The target is holo-[acyl-carrier-protein] synthase from an unclassified member of the Elusimicrobiota.

Target sequence: MARFSIGTDIEEVSRIKKLIRNQRFLNRIFNDAEIHYCKSKKNSAQHFAVRFAAKEAVWKALSQRFNGKSVGHKEITVQRTLSGKPHIALSPRLKKFERFISLSLSHTRTCALAVAIYIP

Starting binder sequence: MEEEEYKYFENPYDLVRDILYKLFEKGLISEEEFKEILREARKARSPRELVNFIEKIEEALNK

Backbone model:
């Protein structure tokens, strides 16, 4: 039995910049608050890339617990705690997993990297 | 009212240290494993290699 699960994702900022030009992709992955925030930033593609990488990493870390259910990227959002640390907010049906997720984020000039750990 | 600027690691190796510390804190790896894994992670030459390394750690530690 797994003692923990790790999900990882790496995203090229230039690839994300192209993908977010597609409105269907944008609205499938991000909620309105995320879109508003990221578009307000000078380096908007980088902000989108970090959030997409985080959603993917968390999705992968939890995938064994989905029991065949279809889980969308909008069900996983990254929020800032009062301390400034990233926090994962999950949809109601996934809420029970929320407290077991730890997220770490990194980026270079051209890549966003996310790692999520699920420790029950 | 919530700020969306997140704490993140500009150096991806600091991300690995953060992850390993969380595993150590939960008793899933020893201090000796923490140090050795971090030393090996510094050999990665790209973010992609670092990701691959982390995934191999999960597989090895869950056996």
């Amino acid at each position: 039995m797994a003692r923990f699960s790790i999900g990882t994702d790496i995203e090229e900022v230039s690839r994300i910049k192209k993908l977010i030009r597609n409105q269907r992709f944008l609205n499938r992955i991000f909620n309105d608050a995320e879109i508003h925030y990221c578009k307000s930033k000078k380096n908007s593609a980088q902000h989108f890339a970090v959030r997409f990488a985080a959603k993917e990493a968390v999705w992968k870390a939890l995938s064994q617990r989905f029991n065949g259910k279809s889980v969308g990227h909008k069900e996983i959002t990254v929020q800032r705690t009062l301390s400034g640390k990233p926090h994962i907010a999950l949809s109601p049906r996934l809420k029970k997993f929320e407290r077991f997720i730890s997220l770490s984020l990194s980026h270079t000039r051209t890549c966003a990297l996310a790692v999520a750990i699920y420790i029950p | 009212m919530e700020e969306e600027e997140y704490k993140y690691f500009e150096n991806p190796y600091d991300l690995v240290r953060d992850i390993l510390y969380k595993l150590f804190e939960k008793g899933l790896i020893s201090e000796e494993e923490f140090k050795e894994i971090l030393r090996e992670a510094r050999k990665a030459r790209s973010p992609r290699e670092l990701v691959n390394f982390i995934e191999k750690i999960e597989e090895a530690l869950n056996k």

All structures and effects on binding described here are computer predictions, not measurements.

## Design 1: position 8

With Tyr8Asp, the binder is predicted to bind about as tightly as the starting design, which remains the reference. Tyr8, in the binder's N-terminal loop, only grazes target Leu105. Aspartate contacts that leucine, forms a salt bridge with target Arg80 and hydrogen-bonds to target His107. Binder Glu5 loses its hydrogen bond to target Tyr37, which may offset these gains.

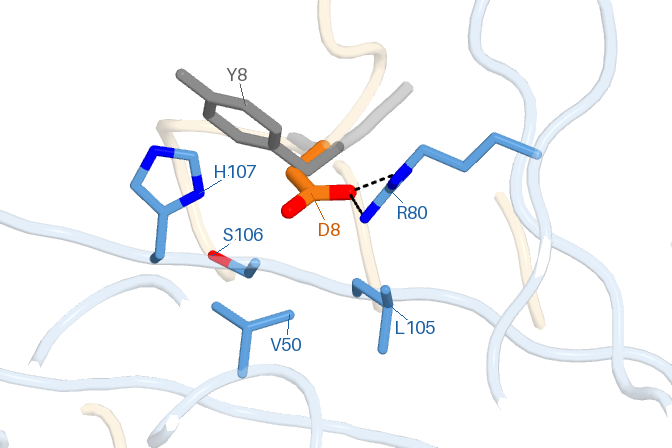
Tyr8Asp near target Arg80, Leu105 and His107, with the old side chain gray, the new one orange and target residues blue. Throughout, dashed lines are the polar contacts of just the one model drawn; the text goes by what most predictions agree on, which may be fewer bonds.

## Design 2: position 62

Asn62Phe is expected to give a weaker binder and is dropped. At the end of binder helix 3, asparagine contacts target Ala2 and Phe4 and hydrogen-bonds to the backbone of Arg3 and Phe4. Phenylalanine keeps only the Phe4 contact, and its ring cannot make those bonds, a likely reason for the decline.

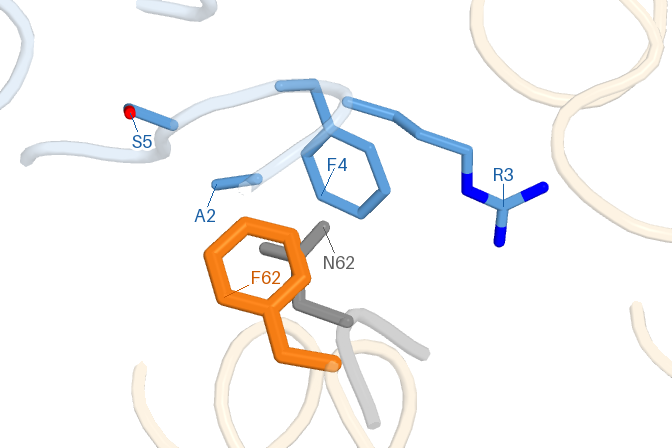
Asn62Phe with target Ala2, Arg3, Phe4 and Ser5.

## Design 3: positions 15, 51 and 58

Leu15Trp, Val51Gln and Glu58Phe together are about level with the reference by the score, and none is kept. In helix 1, Trp15 retains leucine's contacts, adds target Ser106 and Ala114, and hydrogen-bonds to the Ser104 backbone. In helix 3, Gln51 gives up target Leu113 and gains a hydrogen bond to Thr8, while Phe58 trades a bond to the target Ile6 backbone for nonpolar contact with Phe4 and Ile117. Binder Ile54 loses target Ile6 and Thr8, so gains and losses may cancel.

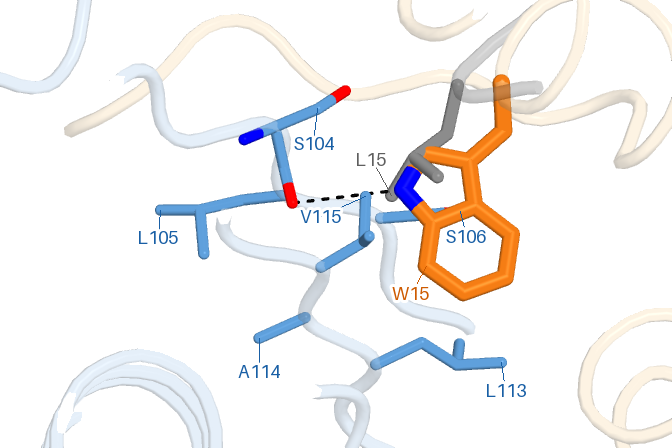
Leu15Trp among target Ser104, Leu105, Ser106, Leu113, Ala114 and Val115.

## Design 4: positions 5 and 54

A design carrying Glu5Met and Ile54His is far less likely to bind, by the model, and is discarded. In the reference, Glu5 hydrogen-bonds to target Tyr37 and touches His47, while Ile54 rests against target Ile6 and Thr8. The new design cannot be placed reliably on the target. Either the missing carboxylate or a polar ring in place of isoleucine could be responsible.

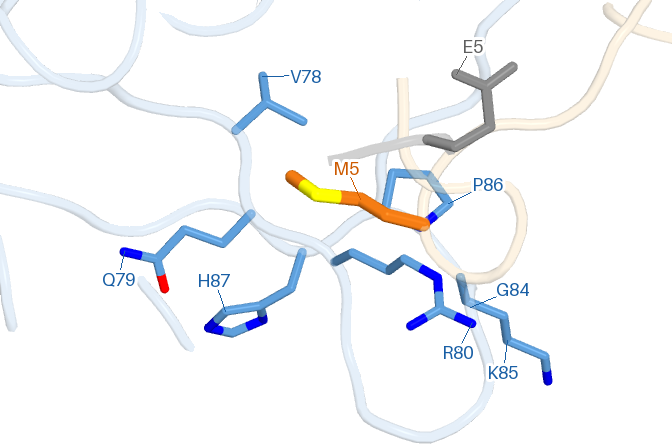
Glu5Met, laid onto the earlier design's pose, near target Val78, Arg80, Lys85 and Pro86.

## Design 5: positions 22 and 51

Lys22Met with Val51Trp is predicted to bind far more weakly, so the reference stands. Lys22 in helix 1 touches target Ser102 and hydrogen-bonds to Ser104, and Val51 sits against target Ile10 and Leu113. Here too the binding arrangement is uncertain. Methionine cannot reproduce lysine's bond, and tryptophan may be too large for valine's place, but the effects cannot be separated.

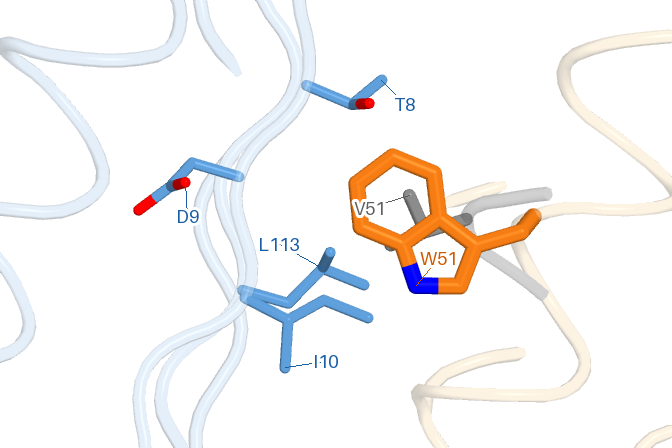
Val51Trp with target Thr8, Asp9, Ile10 and Leu113.

## Design 6: position 58

Glu58Ala is expected to make a stronger binder and becomes the reference. Glutamate contacts target Ser5 and Ile6 and hydrogen-bonds to the Ile6 backbone, whereas alanine keeps only the Ile6 contact. Binder Pro47 gains target Cys111, and binder Ile54 loses target Thr8. Removing a charge beside a nonpolar residue may be worth more than the lost bond, and alanine also favors the helix it sits in.

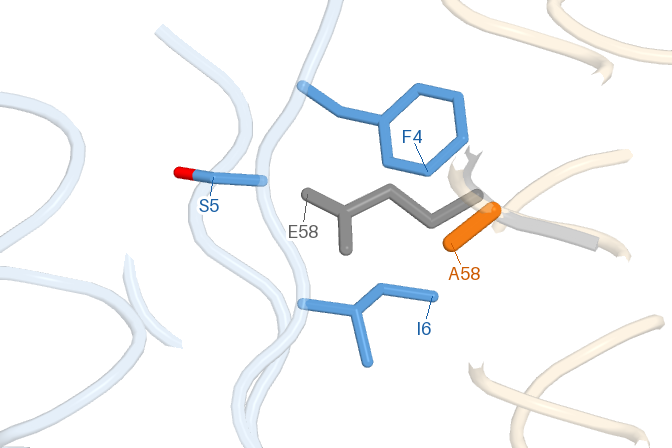
Glu58Ala beside target Phe4, Ser5 and Ile6.

## Design 7: position 19

The replacement Ile19Val is superior by the score and is carried forward. In the reference, this helix 1 isoleucine touches target Ser104, Val115 and Ile117. Valine keeps the nonpolar partners and leaves the serine, while binder Pro47 gains target Leu113. The shorter side chain may let the helices settle better against the target's strands.

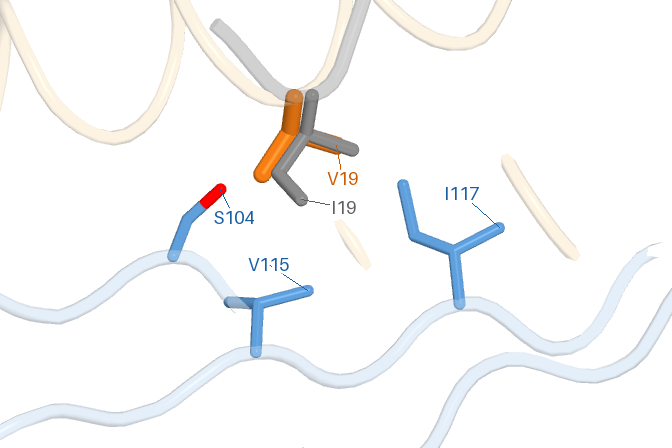
Ile19Val with target Ser104, Val115 and Ile117.

## Design 8: positions 26, 28 and 51

Combining Lys26Asn, Leu28Val and Val51Ile gives a design predicted to bind more tightly, and all three enter the reference. Asn26 keeps lysine's contact with target Ile119. Val28, in the following loop, retains target Phe4 but loses Arg3 and Ile119. Ile51 adds target Ile10 to the Thr8 and Leu113 contacts that valine makes in the reference. Binder Pro12 also gains target Leu113, though binder Lys7, Val19 and Leu23 lose contacts. Fuller packing at position 51 is a plausible contributor, but it is not tested alone.

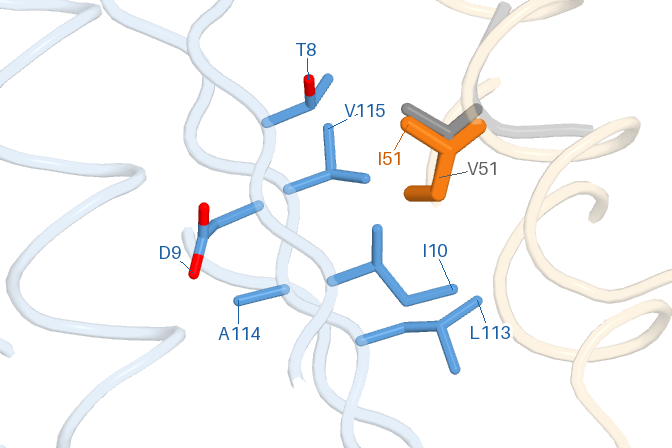
Val51Ile among target Thr8, Ile10, Leu113 and Val115.

## Design 9: positions 6, 7 and 8

Tyr6Arg, Lys7Arg and Tyr8Asp leave the binder about as likely to bind, by the model, and are not adopted. Tyr6 hydrogen-bonds to target Arg51 and nestles among Val78, Arg80, Pro86 and Leu105, whereas arginine merely brushes target Leu82 and Ser83. Arg7 lies against target Gly84 and Lys85, where lysine has a backbone bond to Gly84. Asp8 again pairs with target Arg80, and binder Glu4 and Glu5 gain hydrogen bonds to target Tyr37 and His47, respectively. These polar gains may compensate for the missing tyrosine.

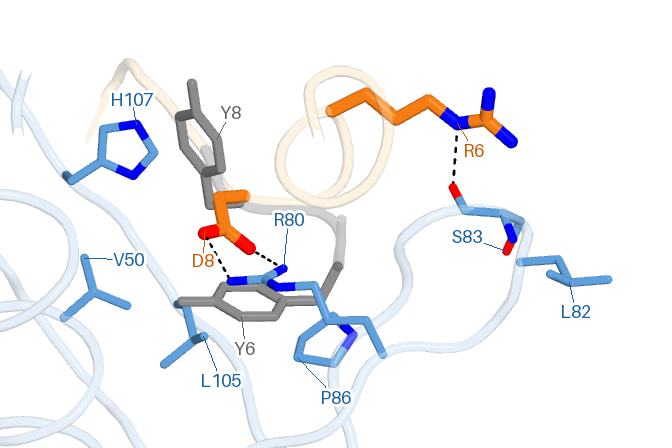
Tyr6Arg and Tyr8Asp, with the old binder laid onto the new pose, near target Arg80, Leu82, Ser83, Leu105 and His107.

## Design 10: positions 48 and 58

With Arg48Gln and Ala58Val, the design is expected to be a much weaker binder, and both are rejected. Gln48 touches target Ile10 as arginine does, and Val58 adds target Phe4 to alanine's Ile6 contact. Binder Leu23 loses target Ile6, and binder Ile54 loses target Val115. Valine's branching may disturb helix 3, or the arginine's charge may matter. Size alone is a poor explanation, since design 3 accommodates Phe58.

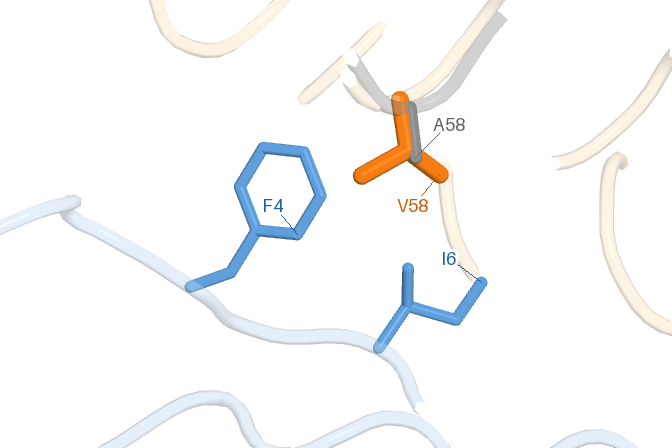
Ala58Val beside target Phe4 and Ile6.

## Design 11: positions 22, 28 and 55

Lys22Glu, Val28Ala and Glu55Gln are jointly inferior by the score and are set aside. Lys22 contacts target Ser102 and Ile117 and hydrogen-bonds to Ser104 and the Leu103 backbone. Glutamate cannot donate such bonds and keeps only Ile117. Ala28 still touches target Phe4, and Gln55 preserves the bond to target Thr8, but binder Leu61 and Asn62 come away from Phe4. Either the lost bonds or the loosened helix end could explain the result.

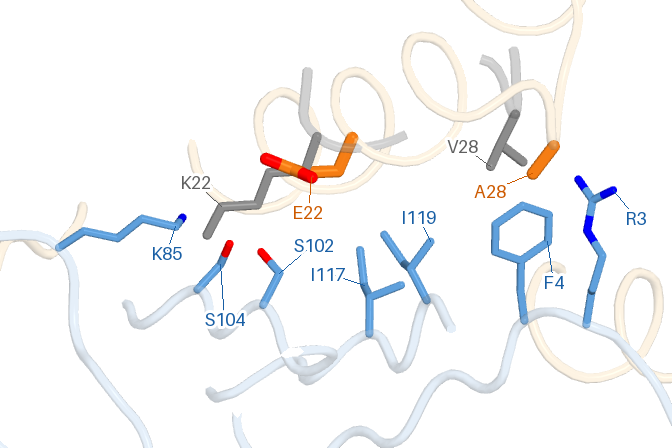
Lys22Glu and Val28Ala with target Phe4, Ser102, Ser104 and Ile117.

## Design 12: positions 8 and 11

Tyr8Leu paired with Asn11Arg is more likely to bind, by the model, and becomes the reference. Leucine keeps tyrosine's contacts with target Leu105 and His107 and also reaches Val50, a good nonpolar match. Arg11, like asparagine, only skims target Ser106. Binder Met1 gains target His107, and binder Glu4 gains a hydrogen bond to target His47. The contacts point toward leucine, although arginine's share is not isolated.

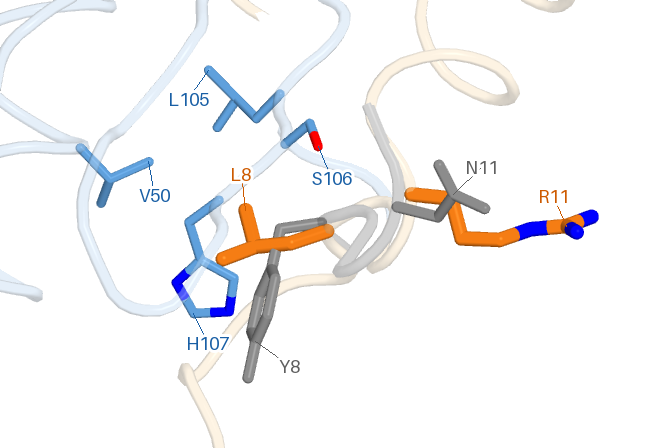
Tyr8Leu and Asn11Arg near target Val50, Leu105, Ser106 and His107.

## Design 13: positions 8, 55 and 61

Leu8Asp, Glu55His and Leu61Val are predicted to weaken binding greatly, and none is retained. Asp8 forms its salt bridge with target Arg80 but gives up Val50 and His107, and the contacts just gained by binder Met1 and Glu4 disappear. His55 loses glutamate's hydrogen bond to target Thr8, while Val61 still touches target Phe4. The salt bridge appears unable to make up for these combined losses.

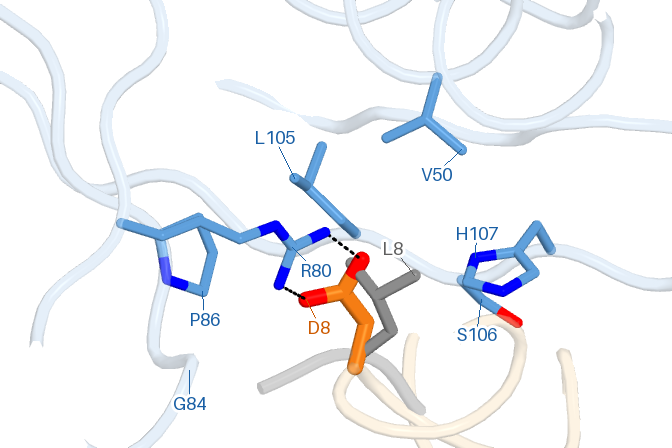
Leu8Asp with target Val50, Arg80, Leu105 and His107.

## Design 14: positions 6, 11 and 15

The set Tyr6Phe, Arg11Lys and Leu15Gln is far inferior by the score, leaving the reference unchanged. Phe6 occupies tyrosine's site without the hydrogen bond to target Arg51, and Lys11 makes no lasting contact. Gln15 hydrogen-bonds to target Ser104, Ser106 and the Leu113 backbone but loses Val115. Binder Glu5 loses its salt bridge to target Arg51, and binder Phe9 and Asp18 lose bonds to target Ser106 and Ser104, respectively. Burying an amide in place of leucine may be costly despite its new bonds, and the missing tyrosine hydroxyl may add to the cost.

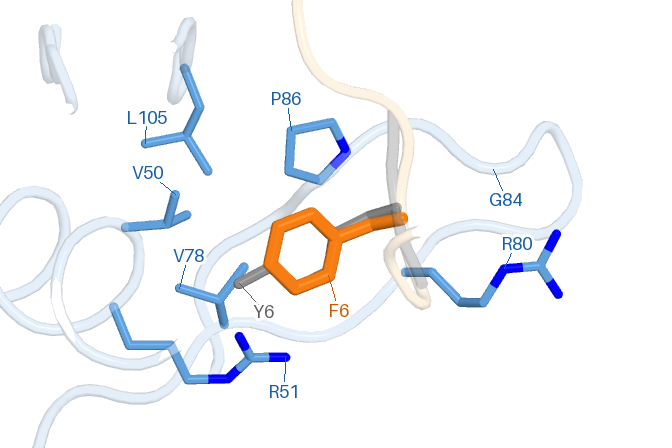
Tyr6Phe among target Val50, Arg51, Val78, Arg80, Pro86 and Leu105.

## Design 15: position 22

Lys22His is expected to be neither a stronger nor a weaker binder, so lysine stays. Histidine keeps the contacts with target Ser102 and Ile117 and hydrogen-bonds to Ser102 instead of Leu103 and Ser104. Binder Lys7 loses a bond to the target Ser83 backbone. Position 22 seems to accept another side chain that can bond to this strand.

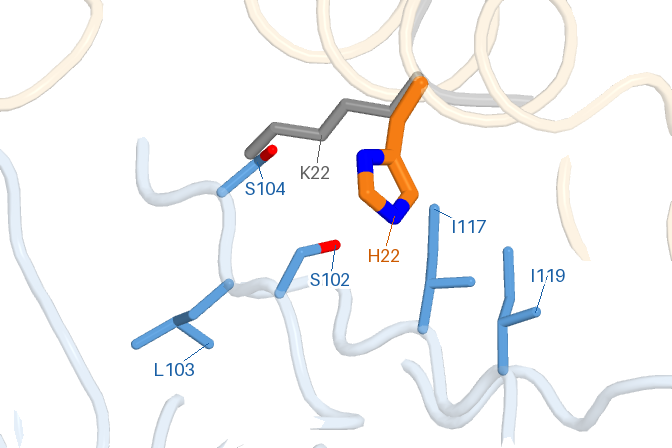
Lys22His beside target Ser102, Leu103, Ser104 and Ile117.

## Design 16: positions 4, 28 and 54

Glu4Trp, Val28Tyr and Ile54Trp make the design much less likely to bind, by the model, and are dropped. Trp4 lies against target Gln46, His47 and Val50 but forfeits glutamate's hydrogen bond to His47 and salt bridge to Arg51. Tyr28 adds target Ile119, and Trp54 adds target Ile6 and a bond to Thr8. Binder Glu5 and Lys22 lose bonds to target Tyr37 and Leu103, respectively. The large rings add contact, apparently at the expense of more useful polar interactions.

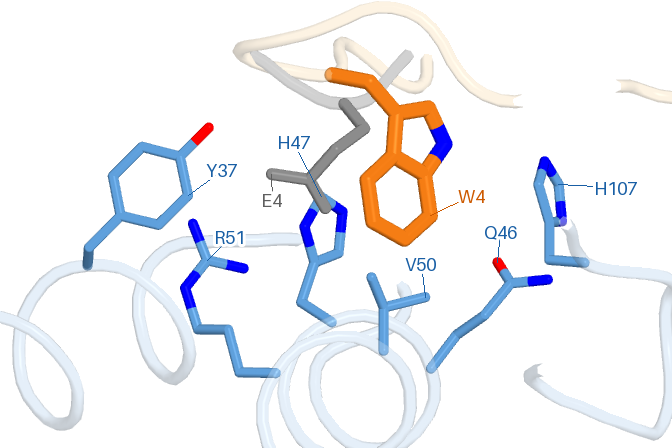
Glu4Trp near target Gln46, His47, Val50 and Arg51.

## Design 17: position 12

With Pro12Val, the binder is predicted to bind more weakly, and proline is kept. At the start of helix 1, proline touches target Thr108 and Leu113, while valine retains only Leu113. The binder shifts: its Leu8 picks up target Thr108, Cys111 and Leu113, its Met1 leaves target His107, and its Glu4 leaves target His47. Proline's rigidity probably helps position the preceding loop.

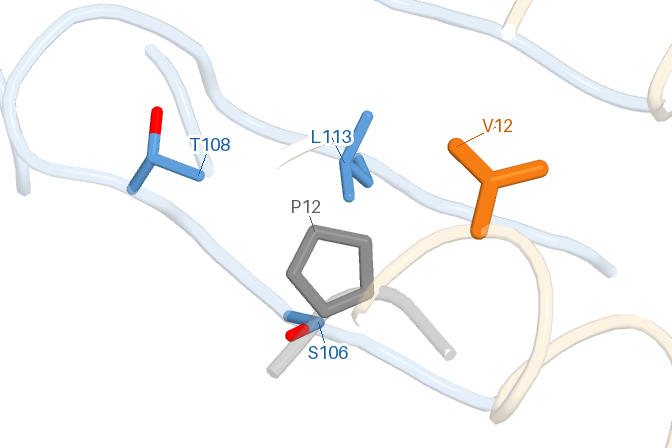
Pro12Val with target Ser106, Thr108 and Leu113.

## Design 18: position 6

Tyr6Arg alone is expected to yield a weaker binder and is not adopted. Tyrosine's packing and its hydrogen bond to target Arg51 vanish, and arginine finds no stable partner. Binder Glu5 also loses backbone bonds to target Tyr37 and Arg80. A site flanked by target Arg51 and Arg80 probably disfavors another positive charge, a cost that the accompanying replacements may mask in design 9.

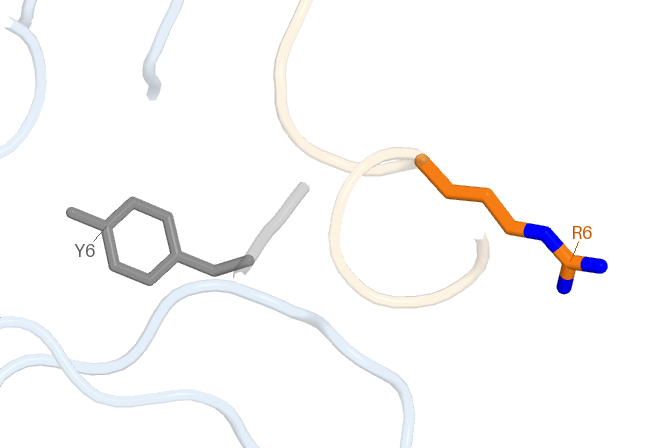
Tyr6Arg, with the old binder laid onto the new pose and no target residue close enough to be drawn.

## What the target favors

Design 12 is the best overall and is predicted to bind far more tightly than the starting design, with a confidently modelled interface. It carries Tyr8Leu, Asn11Arg, Ile19Val, Lys26Asn, Leu28Val, Val51Ile and Glu58Ala.

Final binder sequence: MEEEEYKLFERPYDLVRDVLYKLFENGVISEEEFKEILREARKARSPRELINFIEKIAEALNK

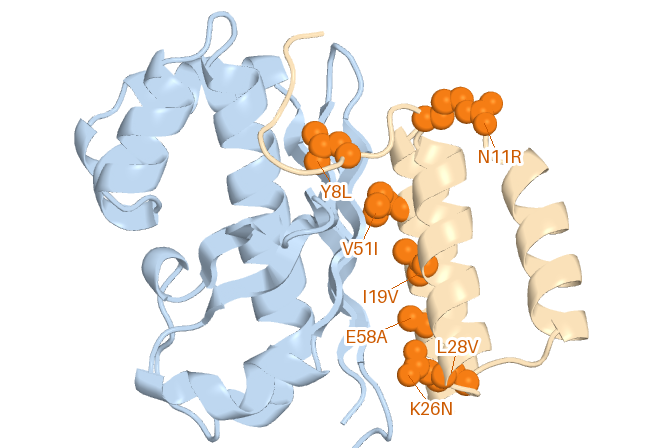
The final complex, with the target pale blue, the binder pale orange and side chains that differ from the start shown as orange spheres.

The predictions favor compact nonpolar side chains against the target strands bearing Ile6, Thr8, Ile10, Leu113 and Val115. Binder Leu15, Val19, Leu23, Ile51, Ile54 and Ala58 supply this packing, and only Val19 and Ala58 are shown to help individually. Hydrogen-bonding side chains suit the neighboring polar groups: lysine or histidine at binder position 22 for target Ser102 to Ser104, and Glu55 for target Thr8. At the helix end near target Phe4, Asn62 is preferred to phenylalanine.

In the binder's N-terminal loop, the predictions favor Tyr6 between target Arg51 and Pro86, Leu8 against target Val50 and Leu105, and acidic residues at positions 4 and 5 facing target Arg51. The backbone of binder Phe9 pairs with the target strand from Leu105 to His107, and binder Pro12 appears to hold the loop in place.

Arginine at binder position 6, valine at 12 and phenylalanine at 62 are each unfavorable on their own in the model. Large rings at positions 51 and 54, glutamine at 15, valine at 58 and loss of hydrogen bonding at 22 or 55 also warrant caution, though they are seen only alongside other replacements. An added contact or salt bridge does not by itself improve predicted binding, particularly when existing interactions are lost with it.